# Mutating a nanobody against a Fengtaivirus VRR-NUC protein

The target is the VRR-NUC domain-containing protein from Fengtaivirus.

Target sequence: MKEYTDPNPLERDFQAWLIKYAKRRGWLAQKLVSQSANGWPDVLLLRAGRVILIEAKTPLGELSGNQRIRHREILAHGGEVYCFNHDDRVAVMRLLH

Starting nanobody sequence, numbered sequentially along the chain: QVQLQESGGGLVQPGGSLRLSCAASGDISSILQLGWYRQSPGKQRELVATITLLSSKDHVYSVKGRFTISRENAKNAWYLQMNSLKPEDTGVYYCHARLAGGRQSWGQGTQVTVSS

Modelled complex:
Amino acid sequence: MKEYTDPNPLERDFQAWLIKYAKRRGWLAQKLVSQSANGWPDVLLLRAGRVILIEAKTPLGELSGNQRIRHREILAHGGEVYCFNHDDRVAVMRLLH
Amino acid sequence: QVQLQESGGGLVQPGGSLRLSCAASGDISSILQLGWYRQSPGKQRELVATITLLSSKDHVYSVKGRFTISRENAKNAWYLQMNSLKPEDTGVYYCHARLAGGRQSWGQGTQVTVSS
């Protein structure tokens, strides 16, 4: 049972909100299972041919070295990736409008 | 629409420094991500540095430690500080913005030439 032992409840709650909001706005939303812990973002969003990758963090959370490498690779290939925390809901709503 | 204009390019000796500037006009409030790319002769355009704008924290990515991206909110401008320049840094440098809705805006480019 995963009760209050999760060290990042704000991050998990934000991710759940993000997925619900994205679905309400017509996005296909998929959590990416971290099988290798190789820095891939937490959530993939797809709508009308647009793919967005989103890393969900607490306000104090930093990207790991692997996450920074992966974000740079995504950007270098023309991909769209963002790192948001629960204080960024307005920015998320602008992005996914 | 957002219009971007680069400045600050030029000829510099190896080991020198340059500061590139990007001035943005138009629908500035729609910018979610800004940055710099470069293209060397015969090569593909590649990422140099980017800032993702967030209400609580900007997220900065830079490919090289010699290059630093920064922004100046009051002037709707961002900069690329390039130190310890090498001949391999020669190329056309483009400022870049990604807008709400996913559209991208590019400047016309500024030439940087590092020559001994």
């Amino acid at each position: 049972m995963k009760e209050y032992t999760d060290p990042n409840p704000l991050e998990r709650d934000f991710q759940a909100w993000l997925i619900k909001y994205a679905k309400r706005r017509g996005w296909l939303a998929q959590k990416l299972v971290s099988q290798s812990a190789n820095g891939w973002p937490d959530v993939l969003l797809l709508r009308a041919g647009r793919v967005i990758l989103i890393e969900a963090k607490t306000p104090l959370g930093e990207l790991s070295g692997n996450q920074r490498i992966r974000h740079r690779e995504i950007l270098a290939h023309g991909g769209e990736v963002y790192c948001f925390n629960h204080d960024d809901r307005v920015a998320v709503m602008r992005l996914l409008h | 629409q957002v219009q971007l204009q680069e400045s600050g390019g030029g000829l510099v000796q190896p080991g020198g420094s340059l500061r590139l500037s990007c001035a943005a006009s138009g629908d500035i409030s729609s910018i979610l991500q800004l940055g710099w790319y470069r293209q060397s002769p015969g090569k593909q355009r590649e990422l140099v540095a980017t800032i993702t704008l967030l209400s609580s924290k900007d997220h900065v990515y830079s490919v090289k430690g010699r290059f630093t991206i920064s922004r100046e909110n009051a002037k709707n401008a961002w900069y690329l500080q390039m130190n310890s320049l090498k001949p391999e840094d020669t190329g056309v440098y483009y400022c870049h913005a990604r807008l709400a809705g996913g559209r991208q805006s590019w400047g016309q480019g500024t030439q940087v030439t590092v020559s001994s």

The structures, and the binding outcomes drawn from them, are predictions rather than measurements.

## 1. Mutant T52I

T52I, in CDR2, raises predicted affinity. Threonine rests against target Y82, and isoleucine keeps that contact while reaching target L75 and V81. A larger nonpolar side chain probably suits this hydrophobic patch better than a hydroxyl does. Although binder L47 loses contact with target R72, the mutant becomes the parent sequence.

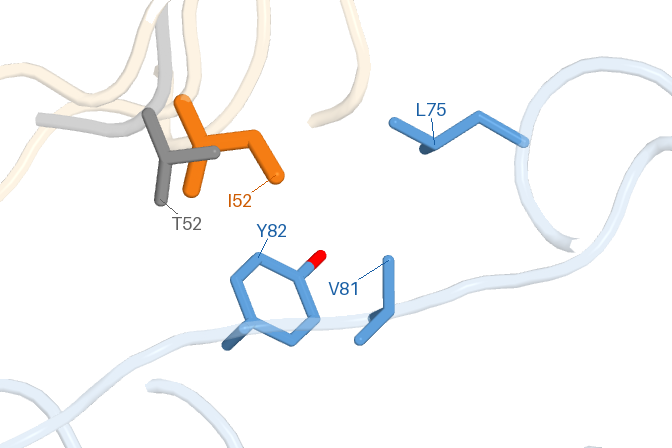
T52I beside target L75, V81 and Y82, with the old side chain gray, the new one orange and target residues blue. These views use one predicted model apiece and draw its polar contacts as dashes; the text counts only contacts that most of the models share.

## 2. Mutant S29G

With S29G in CDR1, predicted binding is unchanged. Both serine and glycine hydrogen-bond to target R94 through the binder backbone, so the serine side chain appears to contribute little. The parent sequence keeps S29.

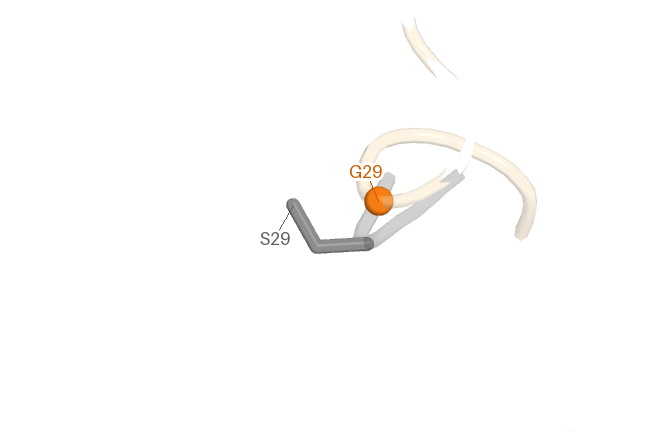
S29G, with no target residue near enough to be drawn.

## 3. Mutant L54K

The CDR2 mutation L54K lowers predicted affinity. Lysine retains leucine's contact with target F84 and also lies against A91, while binder L47 loses target A76. The likely cost is placing a charged group against nonpolar neighbors, and L54 stays.

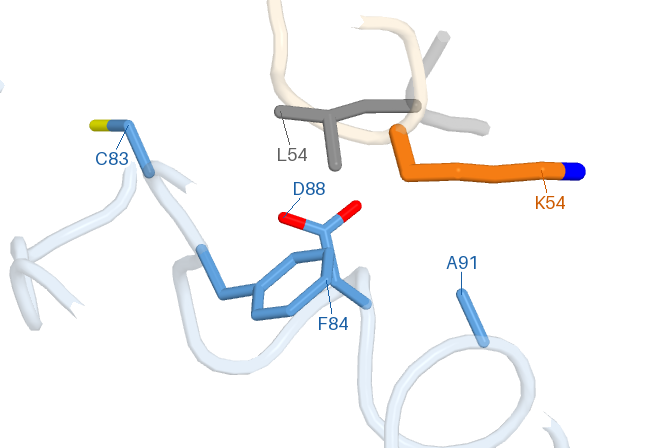
L54K among target C83, F84, D88 and A91.

## 4. Mutant Q33M

Q33M, in CDR1, performs about as well as the parent sequence in silico. Glutamine only grazes target L75 and Y82, whereas methionine settles against both. A flexible nonpolar chain seems to fit here, but the closer packing brings no evident gain and the mutation is not adopted.

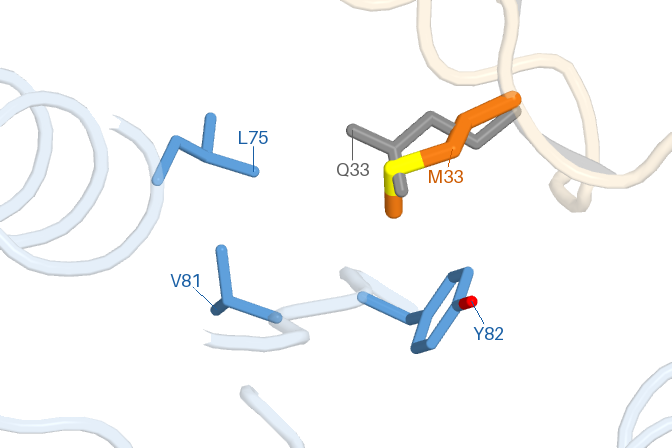
Q33M next to target L75, V81 and Y82.

## 5. Mutant Q33I

Q33I, at the same position, sharply reduces predicted binding. The mutant cannot be placed reliably on the target, so nothing can be compared with glutamine's light contacts to target L75 and Y82. Isoleucine branches at its beta carbon, unlike glutamine and methionine, and that bulk near the backbone may be hard to accommodate. Q33 remains.

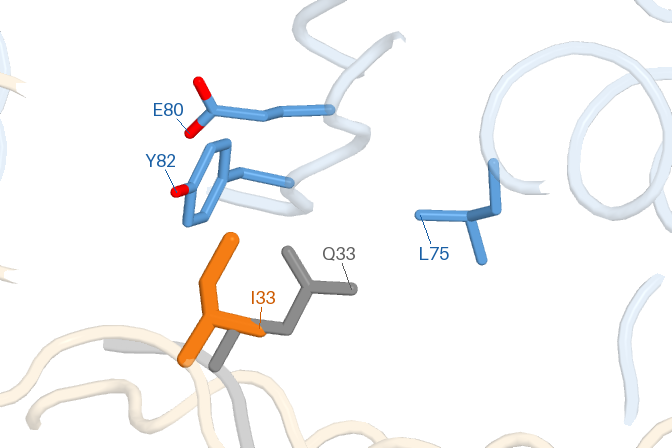
Q33I with target L75, E80 and Y82.

## 6. Mutant S29Y

S29Y puts an aromatic ring in CDR1 and leaves predicted affinity about level. The backbone hydrogen bond to target R94 persists, and the ring adds no steady contact. Since glycine, serine and tyrosine behave alike, side-chain size seems unimportant here. Serine is retained.

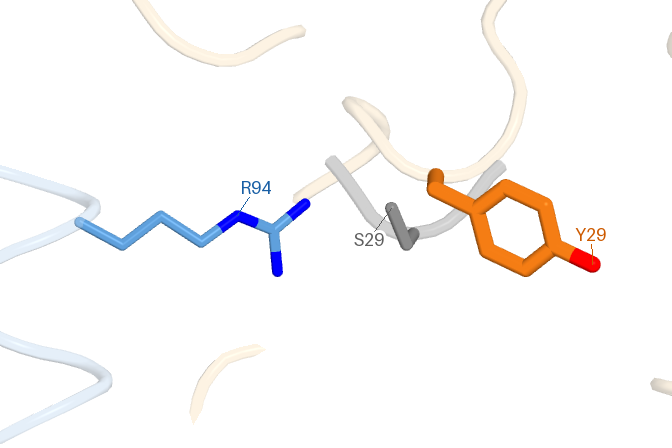
S29Y near target R94.

## 7. Mutant S56R/G102L

S56R/G102L alters CDR2 and CDR3 together, and predicted affinity falls steeply. In the parent sequence, S56 brushes target N85 and D88, and G102 brushes target R50. The mutant yields no dependable binding geometry. Either larger side chain might crowd the interface or distort its loop, but their effects cannot be separated, and both are dropped.

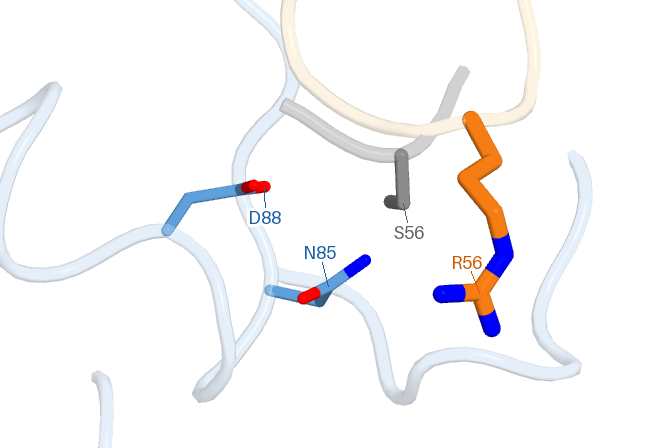
S56R beside target N85 and D88.

## 8. Mutant L54R

L54R, in CDR2, underperforms in silico. Arginine keeps the contact with target F84, reaches D88 and hydrogen-bonds to the backbone of C83. Binder S55 gains a backbone hydrogen bond to target D88, while binder L47 loses target A76. As with lysine, the new contacts may not repay the cost of partly burying a charge, and leucine stays.

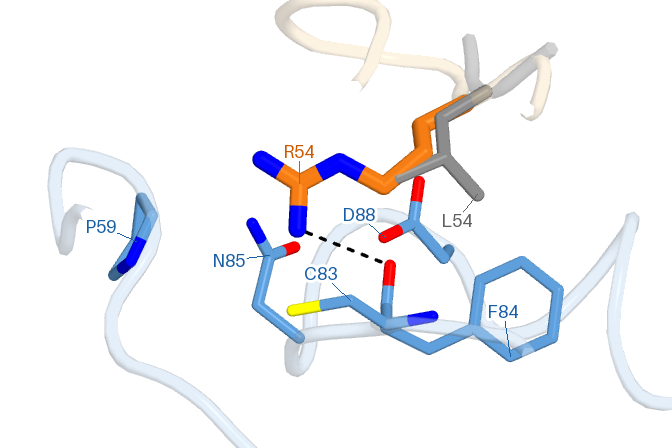
L54R among target P59, C83, F84, N85 and D88.

## 9. Mutant I52Y

With I52Y in CDR2, predicted affinity is lower. Tyrosine still meets target Y82 and hydrogen-bonds to H71, but gives up isoleucine's packing against L75 and V81.

Elsewhere, binder V63 gains contact with target R72. Binder L47 and Y61 lose target A76 and L75, respectively, and the salt bridge from binder R98 to target E80 breaks. These scattered changes suggest that the ring is too large to fit without shifting the interface. I52 is kept.

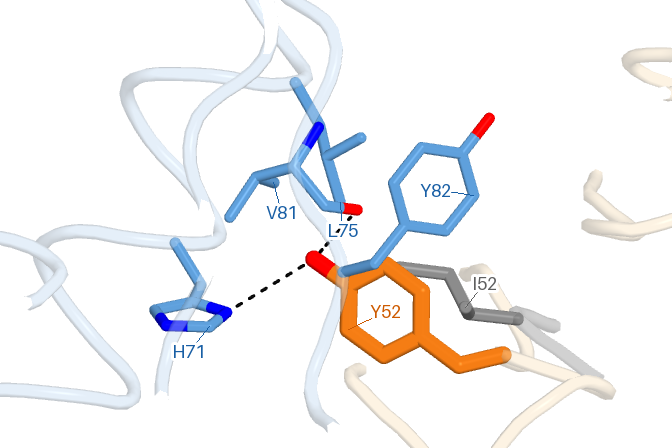
I52Y with target H71, L75, V81 and Y82.

## 10. Mutant S55R/A100D

S55R/A100D, spanning CDR2 and CDR3, makes no appreciable difference to predicted binding. Like serine, R55 only skims target D88. A100 lightly touches target R50, R94 and L95, whereas D100 packs against R94 and forms a salt bridge with it.

Binder L32 also gains packing with target R94, and binder Q33 a hydrogen bond to target Y82. However, binder L47 and I52 lose target A76 and L75, respectively, and binder R98 approaches the like charge of target R50. Gains and losses may cancel, and neither mutation is carried forward.

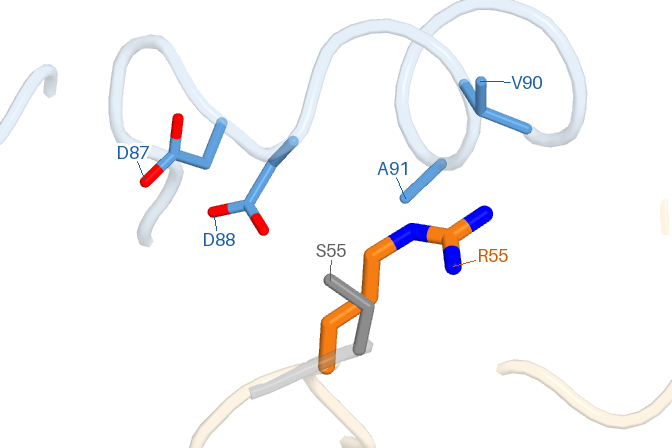
S55R near target D87, D88, V90 and A91.

## 11. Mutant S55G

S55G removes a CDR2 side chain, and predicted affinity rises substantially. Serine grazes target D88, while glycine lies loosely along C83, F84, D88 and A91. Binder I52 loses target L75, and binder R98 nears the positive target R50, so the contacts do not account for so large a gain.

Glycine's small size and backbone freedom may let the loop sit more comfortably against the target. This mutant becomes the parent sequence.

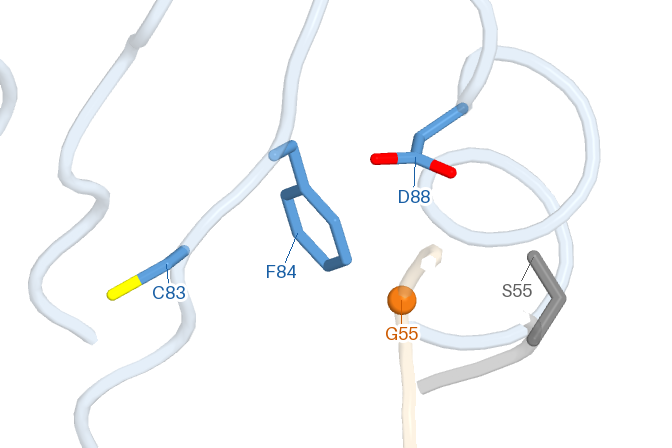
S55G with target C83, F84 and D88, the old binder laid onto the new pose.

## 12. Mutant R98A

R98A, in CDR3, is expected to hurt binding. Arginine packs against target E80 and forms a salt bridge with it, whereas alanine makes no lasting target contact. That pairing appears to be worth more than relief from the nearby positive charge of target R50, even with a new salt bridge between binder K57 and target E62. R98 is retained.

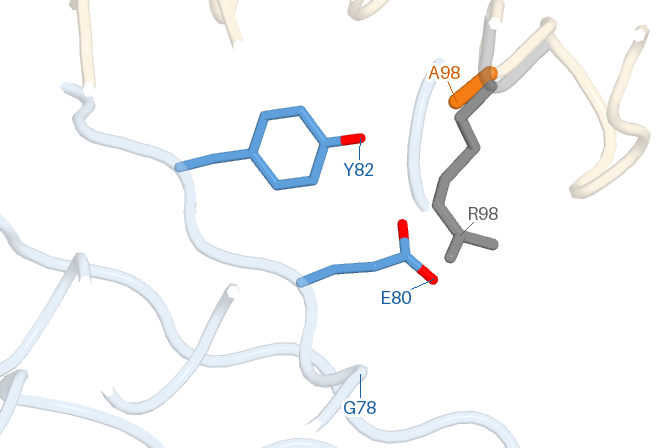
R98A beside target G78, E80 and Y82.

## 13. Mutant G55T

G55T returns a side chain to this CDR2 position, and predicted binding is reduced. Threonine turns glycine's light contacts with target F84 and D88 into firmer packing, and binder I52 regains target L75. The added contacts do not explain the decline, which suggests again that loop shape matters more here. Glycine stays.

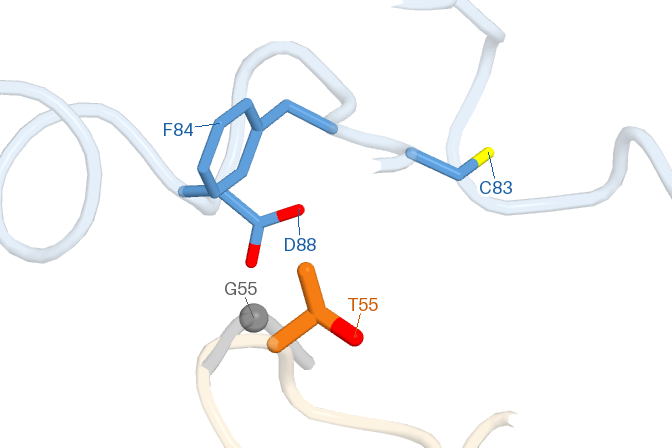
G55T against target C83, F84 and D88.

## 14. Mutant G102S

After G102S in CDR3, predicted affinity is essentially the same. Serine hydrogen-bonds to target R50, which glycine only brushes, while binder L47 loses target A76. The new bond may gain little over the bonds both groups could make with water. The parent sequence keeps G102.

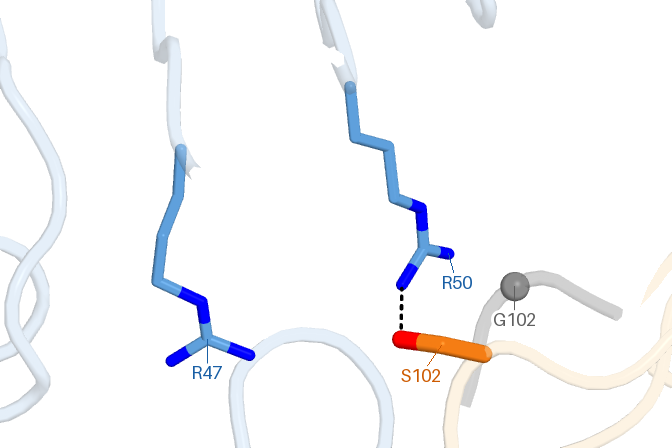
G102S near target R47 and R50.

## 15. Mutant L32F/K57R

L32F/K57R, in CDR1 and CDR2, outperforms the parent sequence in silico. L32 makes only glancing contact with target Y82, R94 and L95, whereas the larger F32 rests against the helix residues R94 and L95. K57 skims target G61 and E62, whereas R57 hydrogen-bonds to the G61 backbone and forms a salt bridge with E62, as its broad guanidinium group allows.

Binder S56 also gains a hydrogen bond to target D88, and binder R98 is no longer close to target R50. Either mutation, or both, could supply the improvement, and the two enter the parent sequence together.

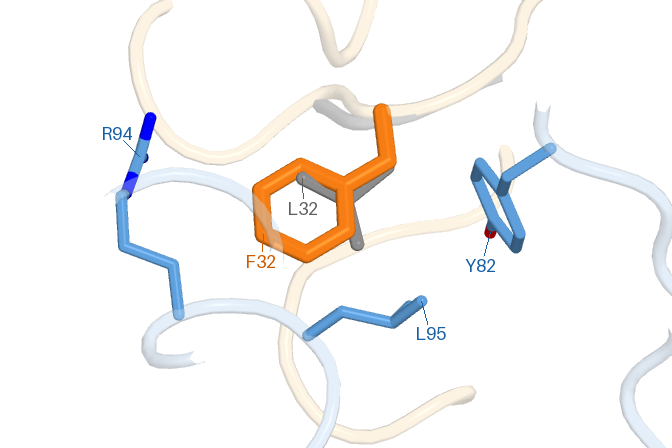
L32F with target Y82, R94 and L95.

## 16. Mutant L54I

L54I exchanges isomers in CDR2, and predicted affinity falls. Leucine contacts target Y82, F84, A91 and L95, but isoleucine misses L95. Binder S56 loses its hydrogen bond to target D88, although binder V60 gains a backbone hydrogen bond to target R68. The site appears to select for shape as well as hydrophobicity, and L54 remains.

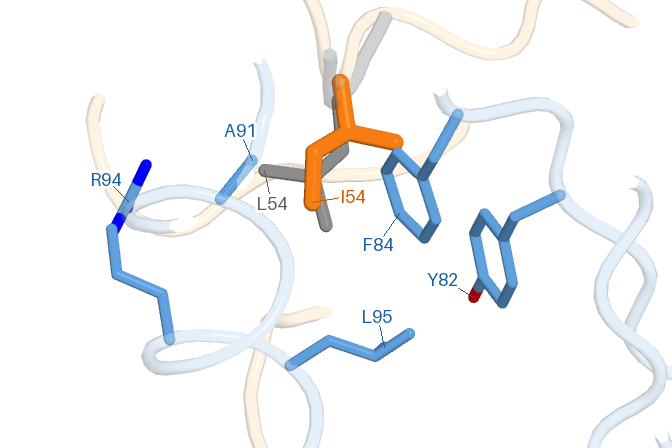
L54I among target Y82, F84, A91, R94 and L95.

## 17. Mutant I52D

I52D, in CDR2, is expected to hurt binding severely. Isoleucine lies against target Y82, but the mutant has no trustworthy modelled placement from which to read contacts. A carboxylate is probably costly to strip of water beside this nonpolar patch. The mutation is discarded.

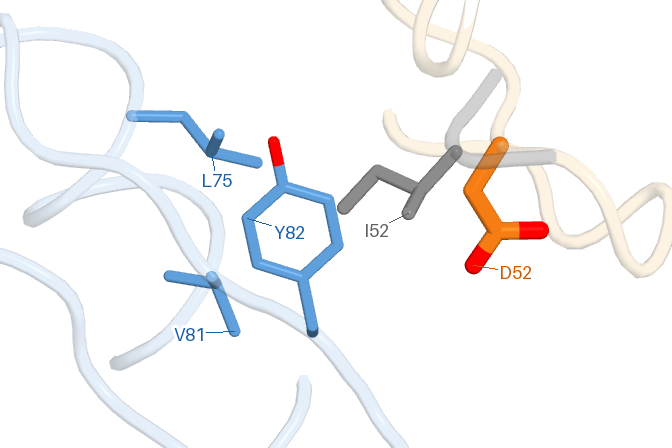
I52D with target L75, V81 and Y82, the mutant laid onto the earlier design's pose.

## 18. Mutant A100P

A100P, in CDR3, leaves predicted binding unchanged. Neither residue holds a steady target contact. Backbone hydrogen bonds from binder S29 to target R94 and from binder G101 to target R50 disappear, suggesting that neither is essential. Alanine is kept.

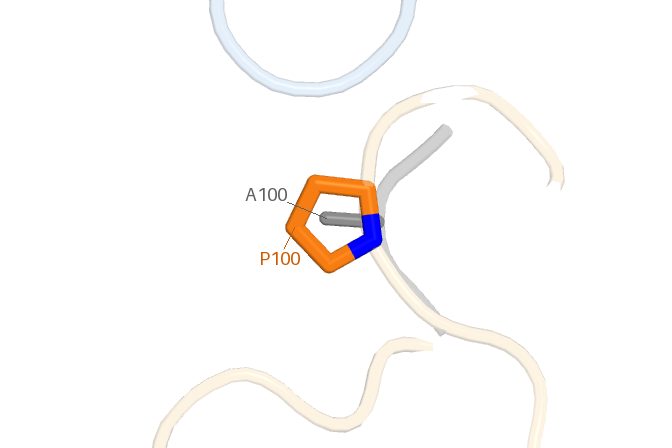
A100P, with no target residue near enough to be drawn.

## The resulting design

The best design is mutant 15, which carries L32F/T52I/S55G/K57R and has much higher predicted affinity than the starting nanobody.

Final sequence: QVQLQESGGGLVQPGGSLRLSCAASGDISSIFQLGWYRQSPGKQRELVATIILLGSRDHVYSVKGRFTISRENAKNAWYLQMNSLKPEDTGVYYCHARLAGGRQSWGQGTQVTVSS

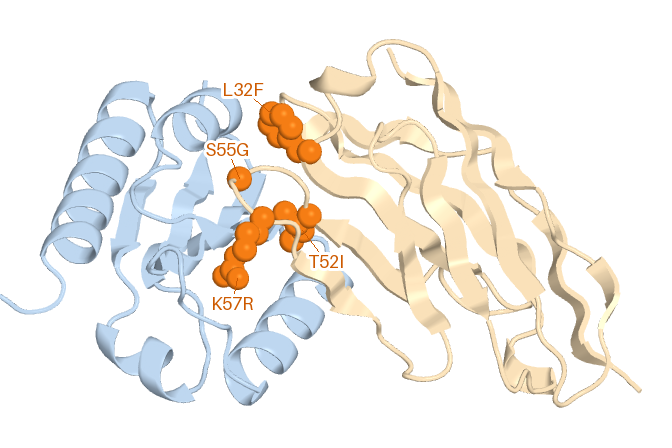
The final complex, with the target pale blue, the binder pale orange and side chains that differ from the start as orange spheres.

## What the target favors

The predictions favor well-fitted nonpolar side chains in CDR2: isoleucine at 52 against target Y82, and leucine at 54 among target Y82, F84, A91 and L95. Glycine is preferred at binder position 55. The framework extends this surface, with L47 on target L75 and A76, and Y61 on target H71, R72 and L75. Binder H59 meets target L63 and C83, though positions 47, 59 and 61 are not tested by mutation.

Around this core, the models favor arginine at binder position 98 opposite target E80. They also favor binder F32 and R57 as a pair, the ring against target R94 and L95 and the arginine beside target E62. Binder S56 supplies hydrogen bonds to target N85 and D88.

The predictions argue against aspartate or a bulky ring at binder position 52, positive charge at 54, beta branching at 33, 54 or 55, and the S56R/G102L combination. Binder positions 29 and 100 appear tolerant. Additional contacts alone do not reliably raise predicted affinity, especially when they come with disturbed packing in the core.